Mutating a nanobody against an RNA-binding protein from Thermoprotei

A surface that mixes hydrophobic and charged groups poses a chemical problem: a binder must cover the first without stranding the second away from water. On this RNA-binding protein from Thermoprotei, strands bearing leucines and lysines lie beside a loop rich in glutamate. All structures and binding effects described here come from computation, not experiment.

Target sequence: MCESKAILIKNNTEETLLNDVILLEKEGPKYVLYNIEGKKLVLSEEYTLVKIDFLKHTIFFAGHVK

Starting nanobody: QVQLQESGGGLVQAGGSLRLSCAASRSTFDDFRMNWYRQPPGMQRELVATIGSNGRTNYADSVKGRFTISRDRARNTVYLQMNSLKPEDTGVYYCNAERLYYFEGEEGDYWGQGTQVTVSS

Here is the predicted structure of the unmutated complex.
């Protein structure tokens, strides 16, 4: 199964936002993630997608930078 | 789950200054955007100032250059310094903590009860 983990990069740390992500989409300026359990996570427009690591099944977001 | 309490409002002459405080029951600086809103008499609530989790600030055009939003991490408190006050700044000022990410069905933000600011001519 190709479930992914969504990670928020904060300064020098990483925070897990949502496990077992099956869908990432954009609703207007906001990213929206769904996981296999049916949870829906909404990210404010301050967050950007910065990297997808397909080998590790990880999706990385960061907040507003400088 | 976050309780906000505003203070510092009052009656002040035009041209004067006030500093509003918004004390939070826990730290809101990493997971929230903190906002000040105001509701003038008989009008809709309007956004006045914002400070994001990264410290970036934004202001309504009507207050730019006169108001400053800031924060004190040690006290879990956000401030609104209001200088060169005008009668049109009169209203109830509300502190608002807005989540930067949230699960559907959860509360997205929290509000204080408000503090009255009255600017006399």
């Amino acid at each position: 199964m190709c479930e992914s983990k969504a990670i928020l990069i904060k300064n020098n740390t990483e925070e897990t936002l949502l496990n077992d992500v099956i869908l990432l989409e954009k609703e207007g300026p906001k990213y929206v993630l769904y996981n296999i359990e049916g949870k829906k996570l909404v990210l404010s427009e301050e967050y950007t997608l910065v990297k997808i690591d397909f080998l590790k099944h990880t999706i990385f977001f960061a907040g507003h930078v400088k | 789950q976050v309780q906000l309490q505003e203070s510092g409002g009052g009656l002040v002459q035009a041209g004067g200054s006030l500093r509003l405080s918004c004390a939070a029951s826990r730290s809101t600086f990493d997971d929230f955007r903190m906002n000040w809103y105001r509701q003038p008499p008989g009008m809709q609530r309007e956004l006045v100032a914002t400070i994001g989790s990264n410290g970036r600030t934004n202001y309504a055009d009507s207050v730019k250059g006169r108001f400053t939003i800031s924060r004190d991490r040690a006290r879990n408190t956000v401030y609104l310094q209001m200088n060169s006050l005008k009668p049109e700044d009169t209203g109830v000022y509300y502190c608002n903590a807005e989540r930067l990410y949230y699960f559907e069905g959860e509360e997205g933000d929290y509000w204080g009860q408000g503090t009255q600011v009255t600017v006399s001519s």

Numbering is sequential along each chain, with no antibody scheme applied. At the outset, the nanobody's third complementarity-determining region (CDR3) runs along the target's Lys40 to Ser44, pairing backbone to backbone through Leu100, Tyr102 and Glu104. In CDR1, Arg33 forms salt bridges with the target's Glu45 and Glu46. This design is the first lead.

Trial 1. Predicted affinity for the target after Phe32 to Tyr, Arg33 to Thr, Gly52 to Leu and Tyr101 to Thr: greatly improved. Thr33 trades the arginine's salt bridges for a hydrogen bond to the target's Glu46. Leu52 packs against that glutamate, which glycine only grazed, and Tyr32 now brushes it. Thr101 keeps the tyrosine's packing on target Leu43 and Tyr47 but gives up Glu15, Leu17 and Leu41. Elsewhere, the nanobody's Ser53 backbone gains a hydrogen bond to Glu46 and its Glu98 pairs with target Lys30, while its Asp31 leaves both an attractive Lys10 and a repulsive Glu15. A closer fit around Glu46 may explain the gain, though no mutation is isolated. All four pass into the current lead.

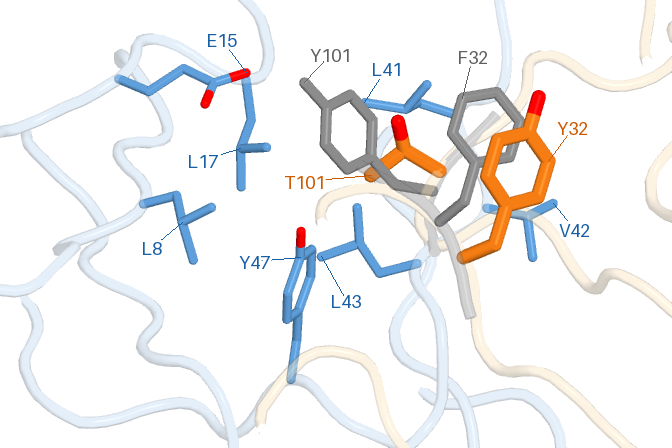
Tyr101 to Thr and Phe32 to Tyr, with old side chains gray, new ones orange and target residues, including Leu41, Leu43 and Tyr47, blue. Here and below, any dashes link polar atoms that lie close in one sampled model; the text goes by what most predictions agree on, which may be fewer bonds.

Trial 2. Bottom line on Leu52 to Tyr, Gly55 to Tyr, Glu98 to Tyr and Tyr102 to Asp: much poorer predicted binding. No reliable pose emerges, so only the old contacts can guide us. Leu52 packed on target Glu46, Glu98 paired with Lys30, and Tyr102 lay against Val42; Gly55 had no stable partner. Aspartate is probably a poor cover for valine, and tyrosine cannot replace a salt bridge. The lead stands.

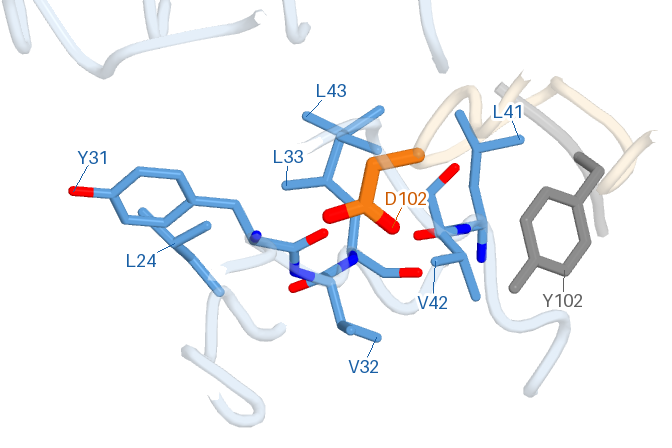
Tyr102 to Asp, laid onto the earlier design's pose, near target Leu41, Val42 and Leu43.

Trial 3. On the matter of Asn54 to Thr and Glu107 to Lys, predicted binding is essentially unaffected. In CDR2, Asn54 hydrogen-bonded to the backbone of target His64, whereas threonine only skims Glu46, His64 and Lys66. Position 107 makes no lasting contact with either charge. The hydrogen bond therefore looks dispensable, but neither mutation is kept.

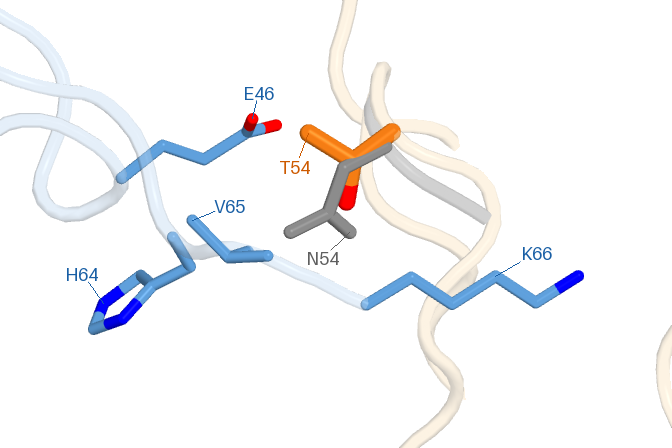
Asn54 to Thr beside target Glu46, His64, Val65 and Lys66.

Trial 4. Expected affinity after Tyr32 to Leu, Thr33 to Ser, Phe103 to Ala and Glu104 to Phe: sharply reduced. The variant has no convincing placement. In the current lead, Phe103 rests on target Leu18, Lys39 and Leu41, and Glu104 forms a salt bridge with Lys40. Removing both the ring and the charge plausibly loosens this end of CDR3, although the CDR1 mutations near target Glu46 may contribute. The lead is retained.

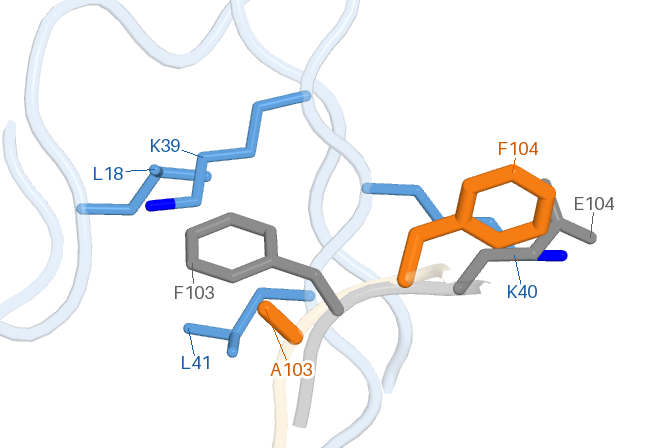
Phe103 to Ala and Glu104 to Phe, with target Leu18, Lys39, Lys40 and Leu41.

Trial 5. Bottom line on Leu100 to Trp and Glu104 to Arg: far poorer binding in the model. The position of the nanobody becomes uncertain. Tryptophan may be too large for the space leucine fills against target Ser44, Glu46 and Tyr47, and arginine would put a positive charge beside Lys40. Either could disturb the backbone pairing, and both are discarded.

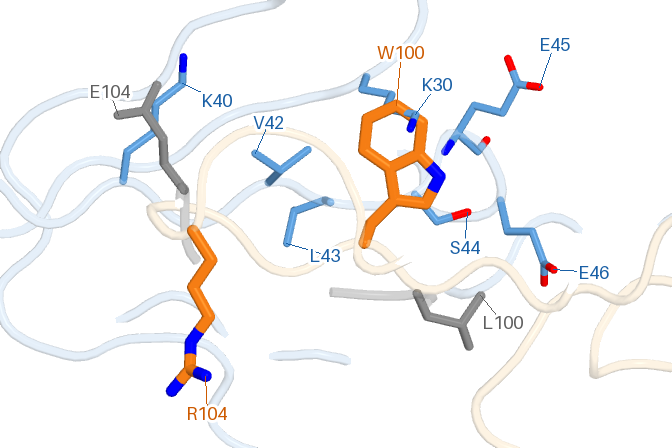
Leu100 to Trp and Glu104 to Arg, laid onto the earlier design's pose, near target Lys40, Ser44 and Glu46.

Trial 6. On the matter of Tyr32 to Phe, Glu98 to Lys, Leu100 to Ala and Gly108 to His, predicted binding suffers badly. Ala100 keeps the backbone pairing with target Ser44 and still meets Tyr47, but no longer packs on Ser44 or Glu46. Lys98 forfeits the salt bridge to Lys30, Phe32 loses its light touch on Glu46, and His108 finds no partner. The backbone bond from the nanobody's Ser53 to Glu46 also goes. Strand pairing alone seems insufficient, and the lead stays.

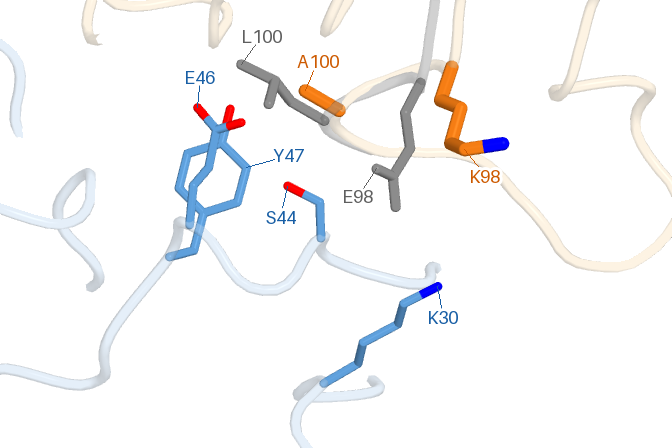
Leu100 to Ala and Glu98 to Lys, with target Lys30, Ser44, Glu46 and Tyr47.

Trial 7. Computed affinity after Ser53 to Pro, Asn54 to Tyr, Phe103 to Met and Glu104 to Val: much reduced. No dependable complex is obtained. Ser53 bonded to target Glu46 through both backbone and side chain, and proline has neither an amide hydrogen nor a hydroxyl to offer. Valine cannot pair with the charge of Lys40. These likely losses obscure whether methionine could replace the Phe103 ring, or tyrosine the Asn54 amide. None is carried forward.

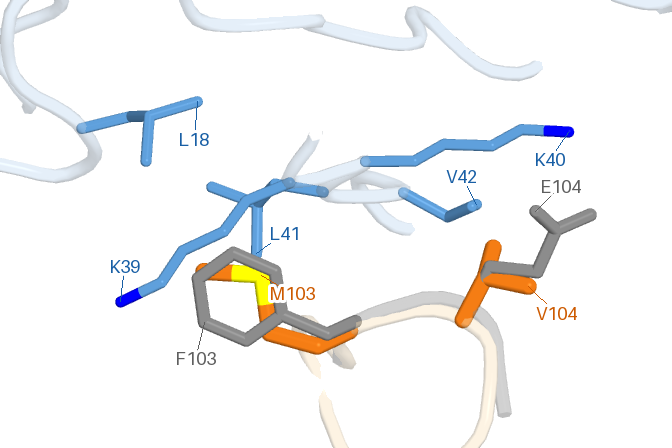
Phe103 to Met and Glu104 to Val, with target Leu18, Lys39, Lys40 and Leu41.

Trial 8. Bottom line on Thr33 to Arg, Leu52 to Gly, Leu100 to Val and Thr101 to Phe: much poorer expected binding. The model cannot settle on a pose. The first two mutations restore starting residues, removing the threonine and leucine that met target Glu46. Valine shortens the reach of position 100, and phenylalanine adds bulk where Thr101 met Leu43 and Tyr47. The trial may largely undo the earlier fit, and the lead is unchanged.

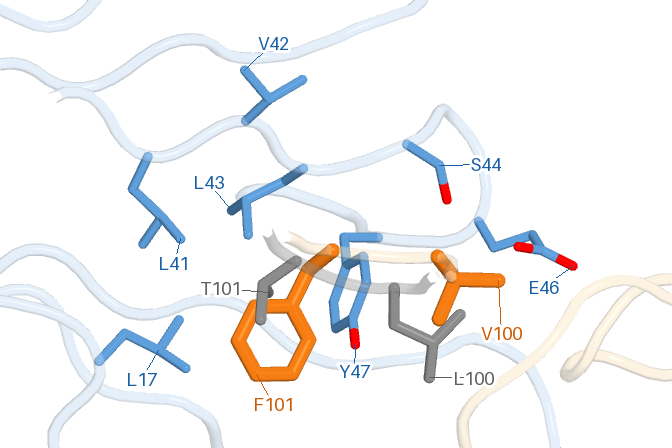
Leu100 to Val and Thr101 to Phe, with target Leu43, Ser44, Glu46 and Tyr47.

Trial 9. On the matter of Tyr32 to Trp, Leu52 to Ser, Gly55 to Asp and Leu100 to Ser, modelled binding suffers heavily. Neither serine packs on target Glu46 as the leucines did, and Trp32 and Asp55 make no steady contact. The nanobody also loses its Ser53 backbone bond to Glu46 and its Glu98 salt bridge. New hydrogen bonds, from Ser100 to target Tyr47 and from Asn54 to target His64, apparently cannot compensate. The variant is dropped.

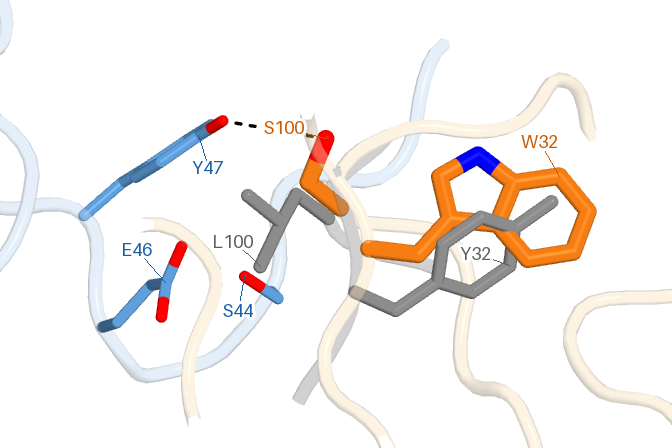
Leu100 to Ser and Tyr32 to Trp, with target Ser44, Glu46 and Tyr47.

Trial 10. Predicted affinity after Arg56 to Gln and Leu100 to Asn: greatly reduced. Arg56 packed on target Lys66 and hydrogen-bonded to its backbone; glutamine merely grazes Val65. Asn100, close to leucine in size but polar, holds on to Ser44 and Tyr47 yet loses Glu46, as does the nanobody's Thr33. A loosened grip on that glutamate is again a plausible cause, though the loss at Lys66 may share the blame. The lead remains.

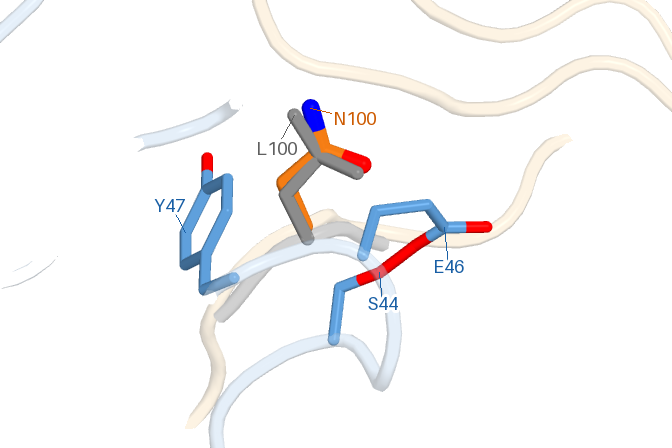
Leu100 to Asn beside target Ser44, Glu46 and Tyr47.

Trial 11. Bottom line on Thr33 to Asn, Arg56 to Gly, Thr101 to Tyr and Tyr102 to Gln: far poorer computed binding. No trustworthy arrangement is found. All three CDRs change at once, putting at risk the contacts with target Glu46, Lys66, Leu43, Tyr47 and Val42. Glutamine would probably cover Val42 less well than an aromatic ring, but the causes cannot be separated. All four mutations are set aside.

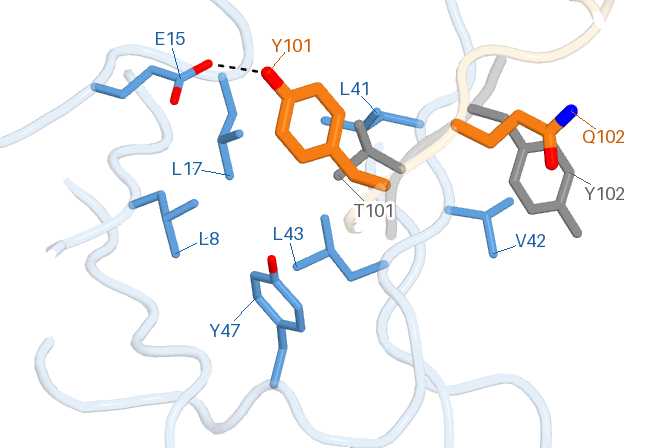
Thr101 to Tyr and Tyr102 to Gln, with target Leu41, Val42, Leu43 and Tyr47.

Trial 12. On the matter of Tyr102 to Pro and Phe103 to Pro, binding is predicted to suffer severely. The nanobody has no clear pose. Proline cannot donate a backbone hydrogen bond and fits poorly in a strand, so the pairing with target Val42 is probably broken. The aromatic rings that covered Val42, Leu18, Lys39 and Leu41 are gone too. The lead is kept.

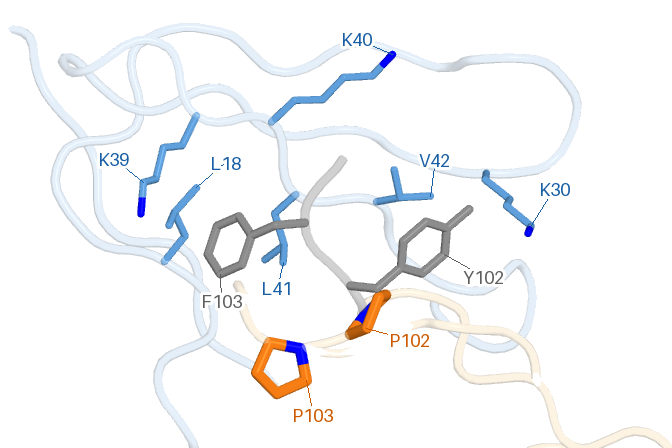
Tyr102 to Pro and Phe103 to Pro, laid onto the earlier design's pose, near target Leu18, Leu41 and Val42.

Trial 13. Modelled affinity after Thr33 to Arg and Leu52 to His: sharply reduced. Arg33 regains salt bridges with target Glu45 and Glu46, and His52 hydrogen-bonds to Glu46 in place of leucine's packing. However, the nanobody loses the Ser53 backbone bond and the Glu98 salt bridge, and its Asp31 returns to the like-charged target Glu15. This resembles the starting interface, suggesting that exposed salt bridges are worth less here than a snug fit. Neither mutation is adopted.

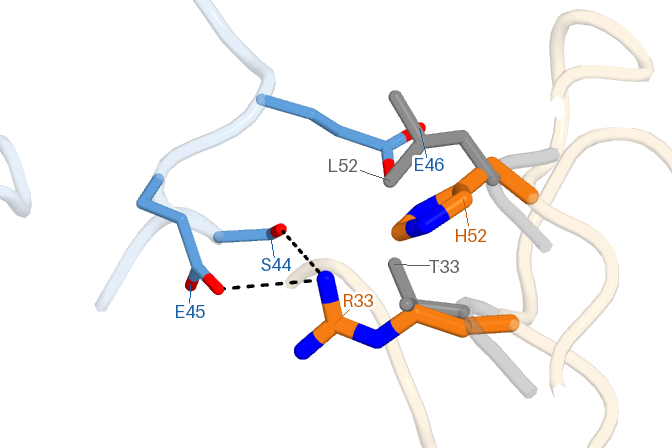
Thr33 to Arg and Leu52 to His, with target Ser44, Glu45 and Glu46.

Trial 14. Bottom line on Tyr32 to Lys and Arg99 to Phe: much poorer predicted binding. Old and new side chains alike only brush the target, position 32 at Glu46 and position 99 at Ser44, and the nanobody's Leu52 even gains packing on Glu45. The contacts do not explain the decline. The lead stands.

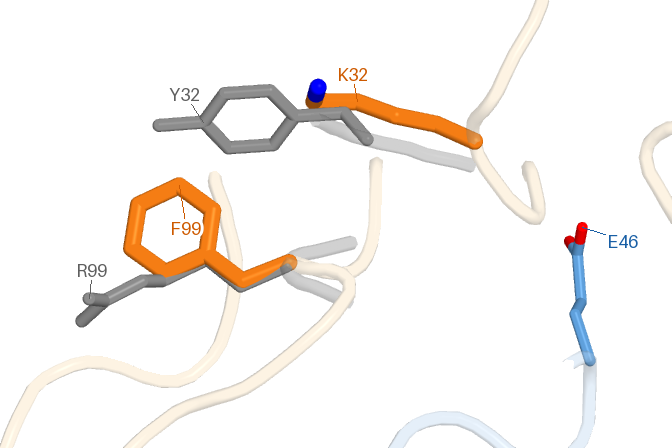
Tyr32 to Lys and Arg99 to Phe, with target Glu46.

Trial 15. On the matter of Leu52 to Lys and Thr101 to Tyr, expected binding suffers greatly. No credible pose results, although lysine might seem a natural partner for target Glu46. Tyr101 was accommodated against Leu43 and Tyr47 in the starting design, so it is not excluded outright. Its bulk may conflict with the lead's fit, or lysine may replace leucine's packing poorly. Both are rejected.

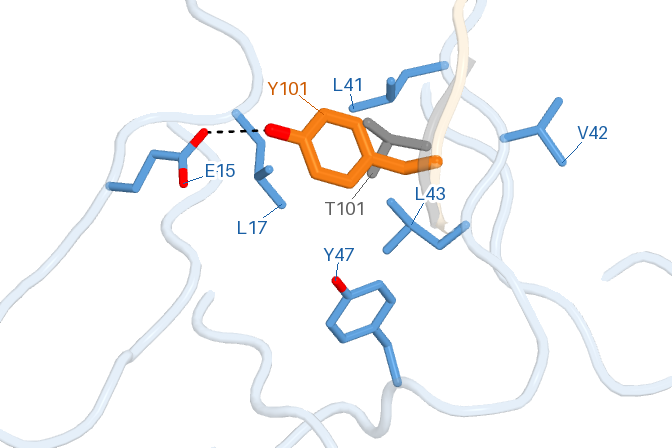
Thr101 to Tyr, with target Glu15, Leu17, Leu41, Leu43 and Tyr47.

Trial 16. Predicted affinity after Phe29 to Ile and Asn54 to Thr: improved. Position 29 has no steady target contact before or after, and Thr54 again exchanges the bond to the backbone of target His64 for light touches on Glu46, His64 and Lys66. Since Thr54 changed little alongside Lys107, Ile29 may help indirectly by shaping CDR1, but neither is tested alone and the contacts offer no explanation. Both enter the current lead.

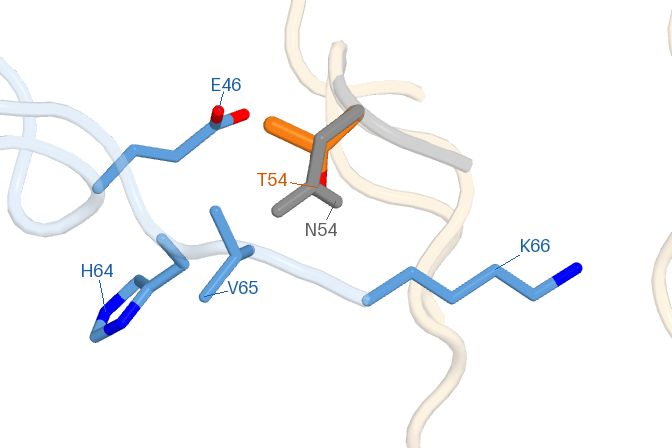
Asn54 to Thr, with target Glu46, His64, Val65 and Lys66.

The best design overall combines the mutations of trials 1 and 16. It is predicted to bind far better than the start, and its interface is modelled with confidence.

Final nanobody: QVQLQESGGGLVQAGGSLRLSCAASRSTIDDYTMNWYRQPPGMQRELVATILSTGRTNYADSVKGRFTISRDRARNTVYLQMNSLKPEDTGVYYCNAERLTYFEGEEGDYWGQGTQVTVSS

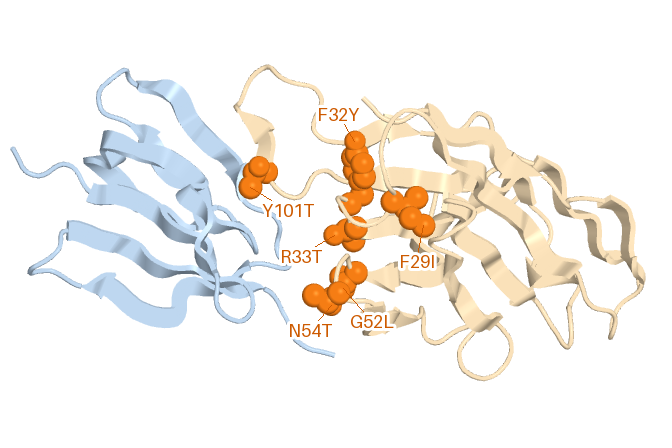
The final complex, with the target pale blue, the nanobody pale orange and side chains that differ from the start as orange spheres.

The predictions favor a CDR3 that pairs as a strand with target Ser44, Val42 and Lys40, through nanobody positions 100, 102 and 104. Its preferred side chains are leucine at 100 against Glu46 and Tyr47, compact threonine at 101 against Leu41, Leu43 and Tyr47, aromatic rings at 102 and 103 over Val42 and the Leu18 patch, and glutamate at 104 opposite Lys40. Around target Glu46, they favor neutral partners: Thr33 and Ser53 for hydrogen bonds, and Leu52 for packing.

They disfavor proline in the paired strand or at 53, smaller, polar or very bulky residues at 100, loss of the negative charge at 104, and basic residues at 33 or 52 in place of the close fit around Glu46. Because every trial combines mutations, these preferences are inferences about groups of changes, and none is established for a single residue.